# Sequence changes in a minibinder designed against the toxin RelE

The starting design is a helical minibinder of 89 residues, modelled against a lysine- and arginine-rich surface of the addiction module toxin RelE.

Target sequence: MYRVFRSEWYEKKLEKLDKSEQERIIKFEQSLKIEPYNGRPLGYKFFREKKFDGKRVIFLVYEEHQSVFLITITNKKAQQHEIDLIKSNLEVYKEELEKRIKEL

Starting binder sequence: MEEYARLYQAAEDAADDEEEERYLRELAELMRSRGHSVSAERGKRLAARMLENGQDPPDFDRAIEEAAREGDPEALAEYVTGLYYYQQL

The two are predicted to dock like this:
């Protein structure tokens, strides 16, 4: 079973969604504990997206830590810029996840 | 080519991944019925190659738009079929 962590960026985005959207996304979060690859790749098998009502949850899968890191929630218009930004910072996200795991 | 573009736009505007996949399958089947097809194996090879090279759905979108603009239905079929299999990886 995988652990699921939220970035601060993701949490801020989630808080701004309506209740119905939040509930669907939280249900998806639970699915990632069993199906960490639930979604579609964004250039790497570990870098994935899942679409909800025109919005997309962007997440990273770390098999070596049995963990998923939820990075942000984006829309189609902003998606390419945010994807490129995340790709440029993959090592930063890995280090942040590892830090969180050590703090458990 | 207009009908192909319309189905592709519907896939782009889909509300969720399952709806998008359904439209892409419909598009691929329409292209096949009109003789603009590539094999599933060729599509799977393109999908694997794109993932291996770090390419993503926007890269497929650009290739599909270029094939449509150039009036190249075989290239369009290859990239649409490739995208369909890529999204299942």
């Amino acid at each position: 079973m995988y652990r699921v962590f939220r970035s601060e960026w993701y949490e801020k985005k989630l808080e701004k969604l309506d209740k119905s959207e939040q509930e669907r996304i939280i249900k998806f979060e639970q699915s990632l504990k069993i199906e960490p690859y639930n979604g579609r790749p964004l250039g790497y098998k570990f870098f994935r997206e899942k679409k909800f009502d025109g919005k997309r949850v962007i997440f990273l899968v770390y098999e070596e830590h049995q963990s998923v890191f939820l990075i942000t929630i984006t829309n189609k218009k902003a998606q390419q810029h945010e994807i490129d930004l995340i790709k440029s910072n993959l090592e930063v996200y890995k280090e942040e996840l590892e830090k969180r795991i050590k703090e458990l | 080519m207009e009908e192909y573009a319309r189905l592709y736009q519907a896939a782009e505007d889909a509300a969720d991944d399952e709806e998008e996949e359904r439209y892409l399958r419909e598009l691929a089947e329409l292209m096949r019925s009109r003789g603009h097809s590539v094999s599933a194996e060729r599509g799977k090879r393109l999908a694997a190659r794109m993932l291996e090279n770090g390419q993503d759905p926007p890269d497929f979108d650009r290739a599909i738009e270029e094939a449509a603009r150039e009036g190249d239905p075989e290239a369009l079929a290859e990239y649409v079929t490739g995208l369909y299999y890529y999204q299942q990886l």

Near the binder's N-terminus, acidic side chains form salt bridges: Glu12 with target Lys76, Asp17 and Glu18 with target Lys50, and Glu20 with target Arg40 and Lys51. Further along the binder, Leu51, Asp56, Pro57, Tyr86 and Gln87 gather around the target loop running from Arg40 to Tyr44, while Pro58 rests on Gln80 in a target helix. All structures and binding effects described here are computational estimates that still require testing in the laboratory.

Each variant is built on, and compared with, the baseline, meaning the best design up to that point.

## p.Pro57Ile/p.Gln87Glu

With p.Pro57Ile/p.Gln87Glu, the modelled interaction gets much weaker. In the baseline, binder Pro57 in helix 4 lies against target Leu42, and binder Gln87 in helix 5 against target Arg40. Glutamate might seem a natural partner for arginine, but the variant cannot be placed reliably on the target, so its contacts are unknown. Losing the rigid proline is one possible cause. Neither change is kept.

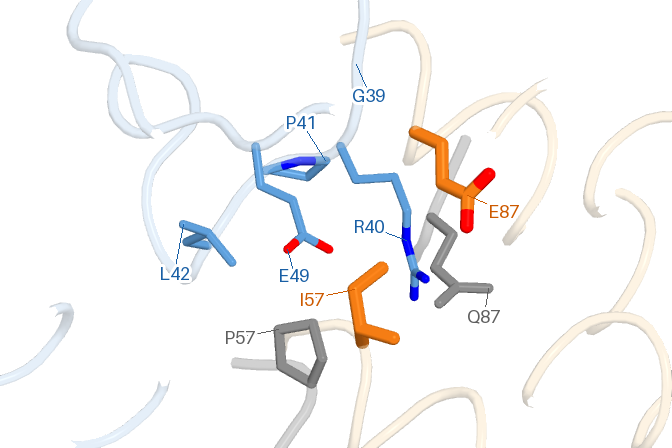
The p.Pro57Ile/p.Gln87Glu changes near target Arg40, Pro41 and Leu42, with old side chains in gray, new ones in orange and target residues in blue. Here and below, any dashes link polar atoms that lie close in one sampled model; a bond that most other predictions lack is treated as absent in the text.

## p.Gly54Leu/p.Tyr86Trp

The pair p.Gly54Leu/p.Tyr86Trp is expected to hurt badly, and the baseline stands. Binder Gly54, in a loop, only grazes target Gly43 and Lys87, whereas binder Tyr86 sits on target Pro41 and hydrogen-bonds to the Gly43 backbone. No dependable complex emerges for the variant. Tryptophan lacks the tyrosine hydroxyl, and leucine restricts a loop more than glycine does, so either could be responsible.

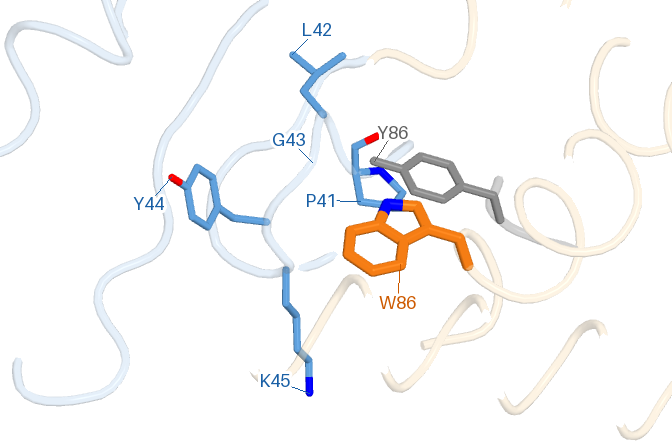
The p.Tyr86Trp change beside the target stretch from Pro41 to Lys45.

## p.Gln55Met/p.Asp61Glu

The modelled interaction weakens with p.Gln55Met/p.Asp61Glu, which is set aside. Binder Gln55 makes only glancing contact with target Gly43, and binder Asp61 in helix 4 has no consistent target partner. The variant's position on the target is uncertain, and these sparse contacts do not explain the loss.

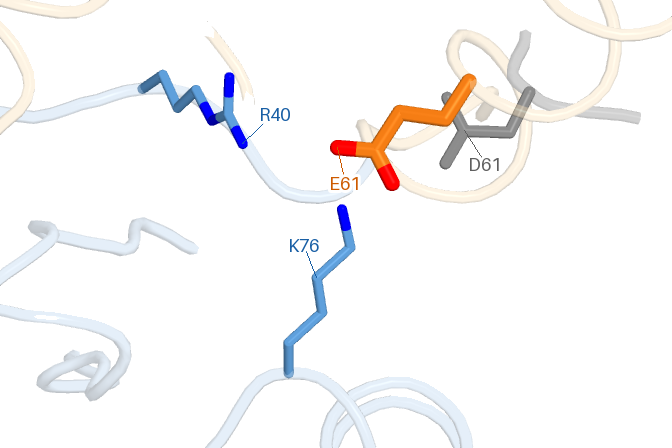
The p.Asp61Glu change, shown with target Arg40 and Lys76.

## p.Gln55Thr/p.Gln87Met

Introducing p.Gln55Thr/p.Gln87Met is expected to hurt, so both glutamines stay. A β-branched threonine enters the binder loop near target Gly43, and a nonpolar methionine replaces the amide side chain lying against target Arg40. With no trustworthy model of the new interface, the loss cannot be assigned to either change.

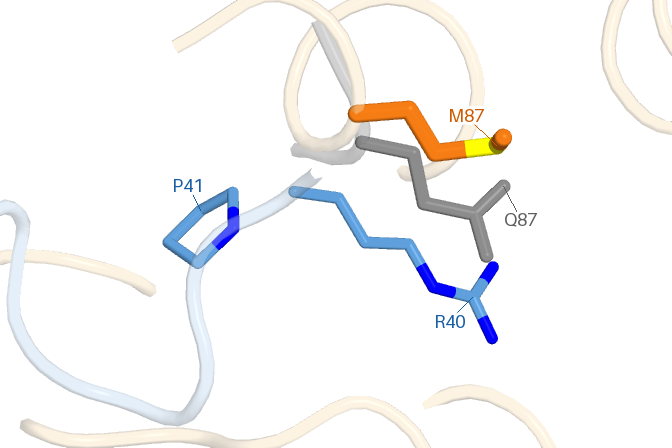
The p.Gln87Met change next to target Arg40 and Pro41.

## p.Asp56Arg

The single change p.Asp56Arg makes the modelled interaction far weaker and is not adopted. Binder Asp56, a loop residue, touches target Leu42 and forms a salt bridge with target Lys87. Arginine removes that pairing and brings a positive charge toward the lysine. This plausibly costs the design in its present sequence context, although the variant has no well-defined binding mode to inspect.

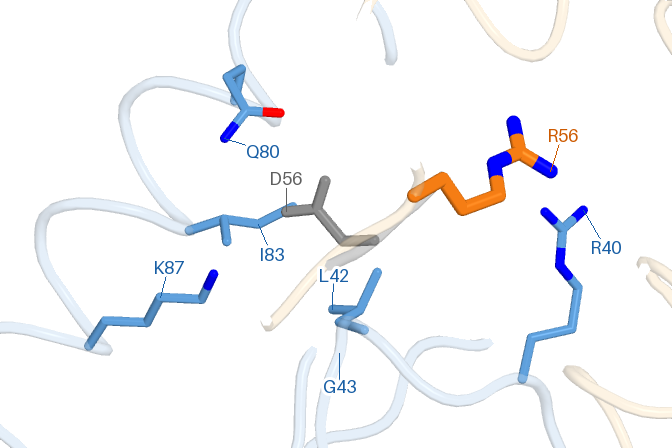
The p.Asp56Arg change among target Leu42, Gln80, Ile83 and Lys87.

## p.Glu12Arg/p.Ala15Glu

Together, p.Glu12Arg/p.Ala15Glu are expected to hurt severely, leaving the baseline as it is. Binder Glu12 in helix 1 pairs with target Lys76, and binder Ala15 shares a backbone-to-backbone hydrogen bond with target Asp53. The new contacts cannot be established, but each change would put like charges close together, so repulsion is a reasonable inference.

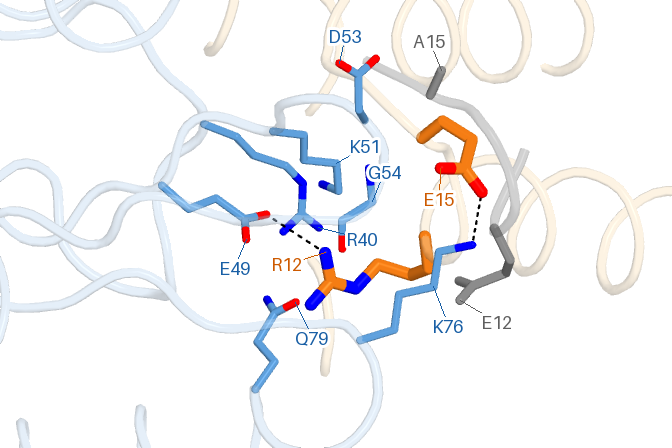
The p.Glu12Arg/p.Ala15Glu changes with target Lys51, Asp53 and Lys76.

## p.Asp56Arg/p.Pro58Tyr

With p.Asp56Arg/p.Pro58Tyr, the modelled interaction gets stronger, and this variant becomes the baseline. Binder Arg56 still touches target Leu42 and now reaches along the target helix, lying against Ile83, hydrogen-bonding to Gln80 and forming a salt bridge with Asp84. These gains appear to outweigh its closeness to the positive target Lys87. Binder Tyr58 rests on target Gln80, as the proline did.

Elsewhere, hydrogen bonds appear between the binder's Ala11 backbone and target Lys51, and between binder Tyr86 and the target's Pro41 backbone, while binder Pro57 leaves target Leu42. Since Arg56 alone is strongly unfavorable, Tyr58 makes the difference here, perhaps because replacing proline lets the backbone reposition the arginine. Whether Tyr58 would help by itself is unknown.

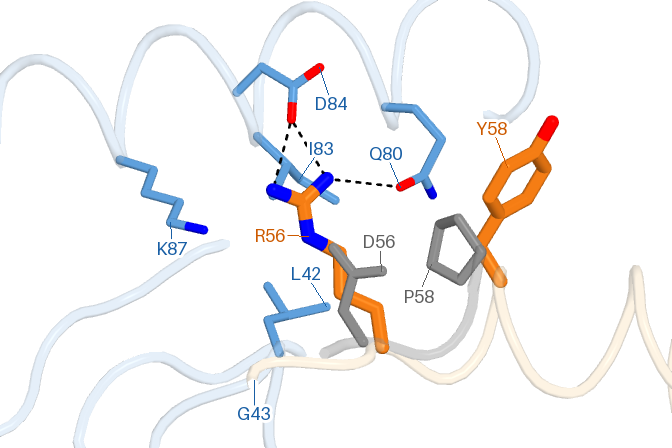
The p.Asp56Arg/p.Pro58Tyr changes facing target Leu42, Gln80, Ile83, Asp84 and Lys87.

## p.Glu20Ile/p.Gln87Tyr

The combination p.Glu20Ile/p.Gln87Tyr weakens the modelled interaction and is dropped. Binder Glu20 in helix 2 forms salt bridges with target Arg40 and Lys51, which isoleucine hardly reaches. Binder Tyr87 preserves the packing and hydrogen bond that Gln87 makes with target Arg40 in this baseline. Binder Asp17 gains contact with that arginine, but the bond from binder Ala11 to target Lys51 disappears. The lost salt bridges are the likelier cause, though the changes are not tested separately.

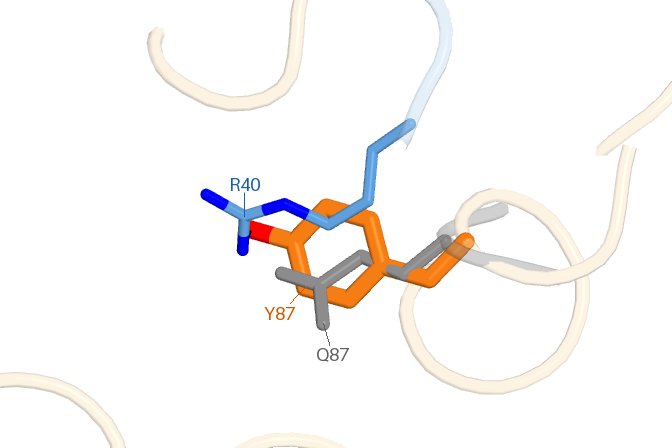
The p.Gln87Tyr change beside target Arg40.

## p.Pro57Ser/p.Gln87Ile

A much weaker modelled interaction follows from p.Pro57Ser/p.Gln87Ile, and the baseline holds. Binder Pro57 and Gln87 both lie against target Arg40 beforehand, and no reliable arrangement is found afterwards. Serine is more flexible and polar than proline, and the isoleucine side chain cannot hydrogen-bond. Shape or rigidity may matter at either site.

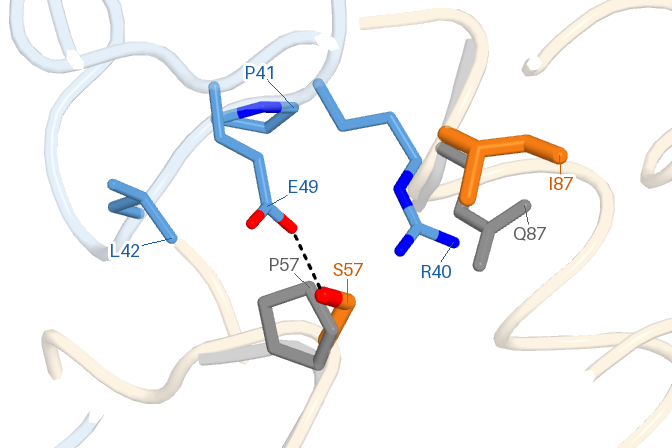
The p.Pro57Ser/p.Gln87Ile changes around target Arg40, Pro41 and Leu42.

## p.Glu12Pro/p.Arg56Trp

The variant p.Glu12Pro/p.Arg56Trp is expected to hurt greatly and is discarded. Binder Glu12 pairs with target Lys76 and bonds through its backbone to target Lys51; proline removes the charge and may distort helix 1. Tryptophan, in turn, cannot reproduce the salt bridge from binder Arg56 to target Asp84. Both explanations are inferred from the baseline, because the variant does not settle convincingly on the target.

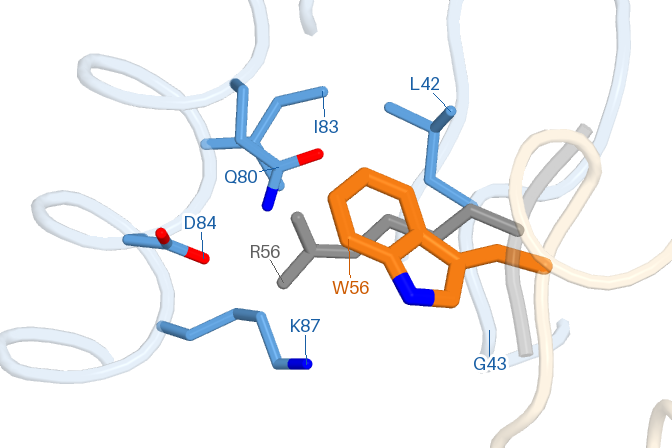
The p.Arg56Trp change with target Leu42, Gln80, Ile83, Asp84 and Lys87.

## p.Glu20Arg/p.Gln55Tyr

For p.Glu20Arg/p.Gln55Tyr, the modelled interaction is far weaker, and neither change carries forward. The variant's placement is unresolved, but arginine at binder position 20 would face the positive target residues Arg40 and Lys51, with which glutamate pairs. That reversal is a likely liability. A bulky tyrosine at binder position 55, where glutamine just brushes target Gly43, may also contribute.

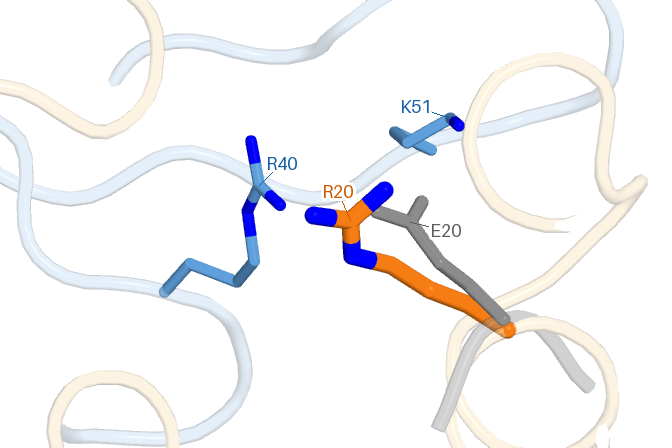
The p.Glu20Arg change near target Arg40 and Lys51.

## p.Leu51Ser/p.Gln87Tyr

Making p.Leu51Ser/p.Gln87Tyr is expected to hurt a great deal, so the baseline is retained. Binder Leu51 in helix 3 covers target Pro41, Gly43 and Tyr44, a surface that a small, polar serine would probably leave exposed. The variant yields no credible interface. Tyr87 maintains the contacts with target Arg40 in an earlier variant, which points toward the leucine's removal, although both variants carrying Tyr87 fall below their baseline.

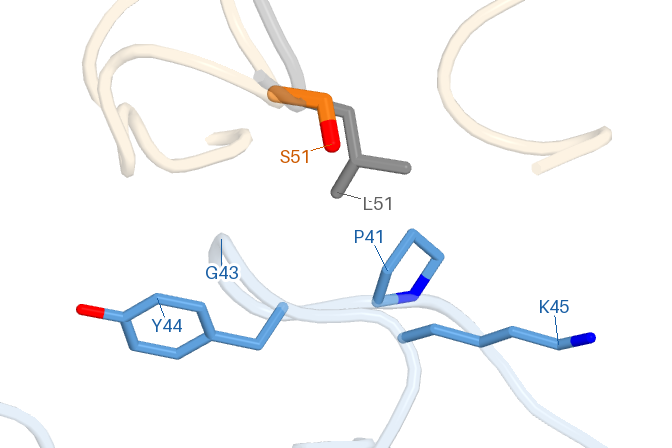
The p.Leu51Ser change against target Pro41, Gly43, Tyr44 and Lys45.

## p.Ala15Ser/p.Ala68Leu

The pair p.Ala15Ser/p.Ala68Leu is expected to help greatly, and both changes enter the baseline. Binder Ser15, in the loop after helix 1, keeps the backbone hydrogen bond with target Asp53 and adds a backbone hydrogen bond to target Arg24. Binder Pro57 also regains contact with target Leu42. Position 68 in binder helix 4 has no lasting target contact as either alanine or leucine, but could act through the binder's own fold. Each change's share of the gain is unknown.

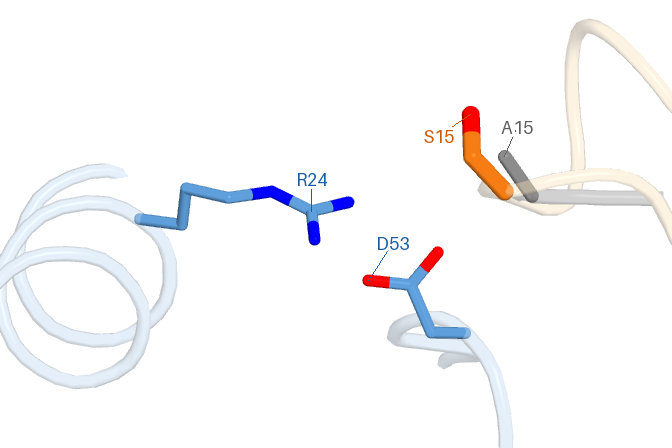
The p.Ala15Ser change with target Arg24 and Asp53.

## p.Leu89Tyr

After p.Leu89Tyr, the modelled interaction is essentially unchanged, and leucine stays. The binder's terminal Leu89 uses its backbone to hydrogen-bond to target Lys45, whereas tyrosine lies against target Pro41 instead. The exchange appears to be roughly even.

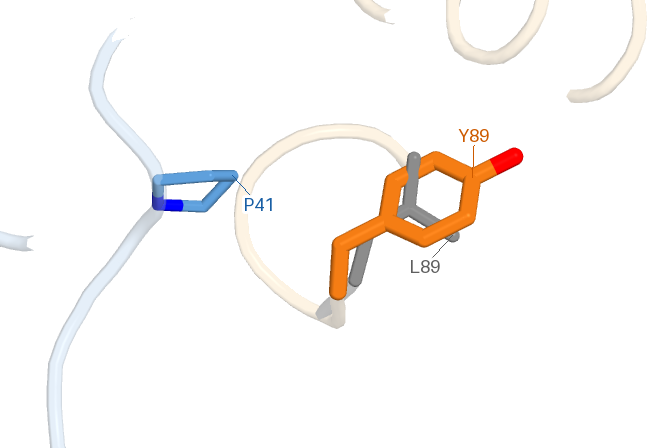
The p.Leu89Tyr change beside target Pro41.

## p.Glu12Arg

On its own, p.Glu12Arg weakens the modelled interaction and is not kept. Binder Arg12 retains the backbone hydrogen bond to target Lys51 but loses the salt bridge with target Lys76. Nearby, binder Ala11 and Ser15 lose their backbone bonds to target Lys51 and Arg24, respectively, and binder Asp17 no longer pairs with target Lys50. The glutamate therefore seems to help seat this whole segment.

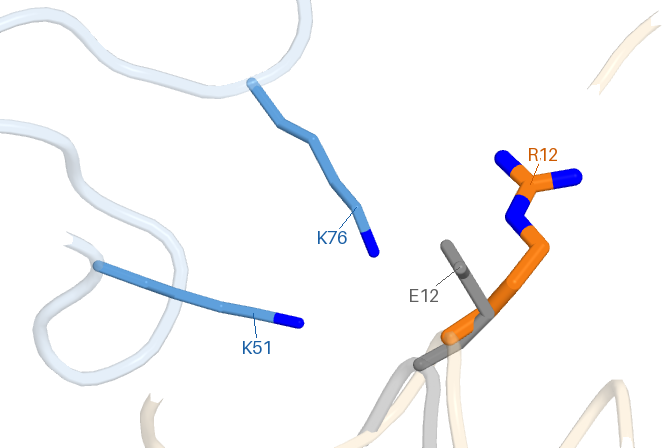
The p.Glu12Arg change near target Lys51 and Lys76.

## p.Gln87Met

The change p.Gln87Met is expected to help and is adopted. Binder Met87 stays against target Arg40 but gives up glutamine's hydrogen bond to it, and the binder's Ala14 backbone loses its bond to target Lys51. The contacts alone do not explain the gain, though flexible methionine may fit the arginine's aliphatic stem better. The earlier loss with p.Gln55Thr/p.Gln87Met may thus reflect the threonine or the different baseline.

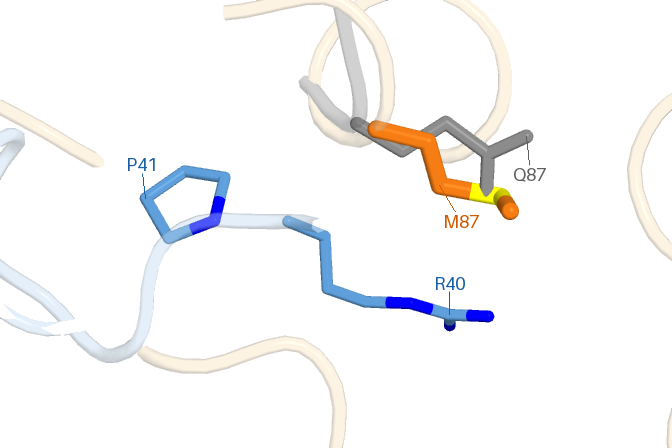
The p.Gln87Met change with target Arg40 and Pro41.

## The final design and what the predictions favor

The best design overall carries p.Ala15Ser/p.Asp56Arg/p.Pro58Tyr/p.Ala68Leu/p.Gln87Met. Its interface is predicted with confidence, and its modelled interaction is much stronger than that of the starting design.

Final binder sequence: MEEYARLYQAAEDASDDEEEERYLRELAELMRSRGHSVSAERGKRLAARMLENGQRPYDFDRAIEEALREGDPEALAEYVTGLYYYMQL

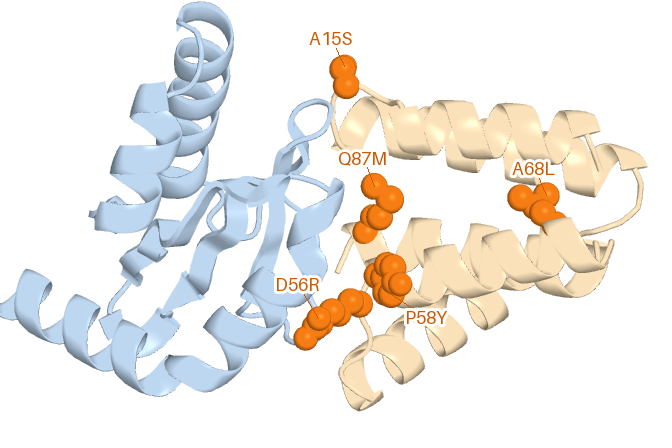
The whole final complex, with the target in pale blue, the binder in pale orange and side chains that differ from the start as orange spheres.

Against RelE, the predictions favor acidic side chains at binder positions 12, 17, 18 and 20, facing target Arg40, Lys50, Lys51 and Lys76. Backbone hydrogen bonds from binder positions 11, 12 and 15 support this patch, and a small serine at 15 is favored together with leucine at 68. Around the target's Arg40–Tyr44 loop, the preferred binder residues are largely nonpolar: Leu51, Pro57, Met87 and Tyr86, which also hydrogen-bonds to the loop backbone. The target helix bearing Gln80, Ile83 and Asp84 suits arginine at binder position 56 when tyrosine accompanies it at 58. Binder position 89 accepts leucine or tyrosine.

The predictions disfavor arginine at binder position 12, and Arg56 while Pro58 remains. On the less direct evidence of paired changes, they also argue against removing the acid at 20, shrinking Leu51, replacing Pro57, altering Gly54 or Gln55, or placing proline at 12 or tryptophan at 56 or 86.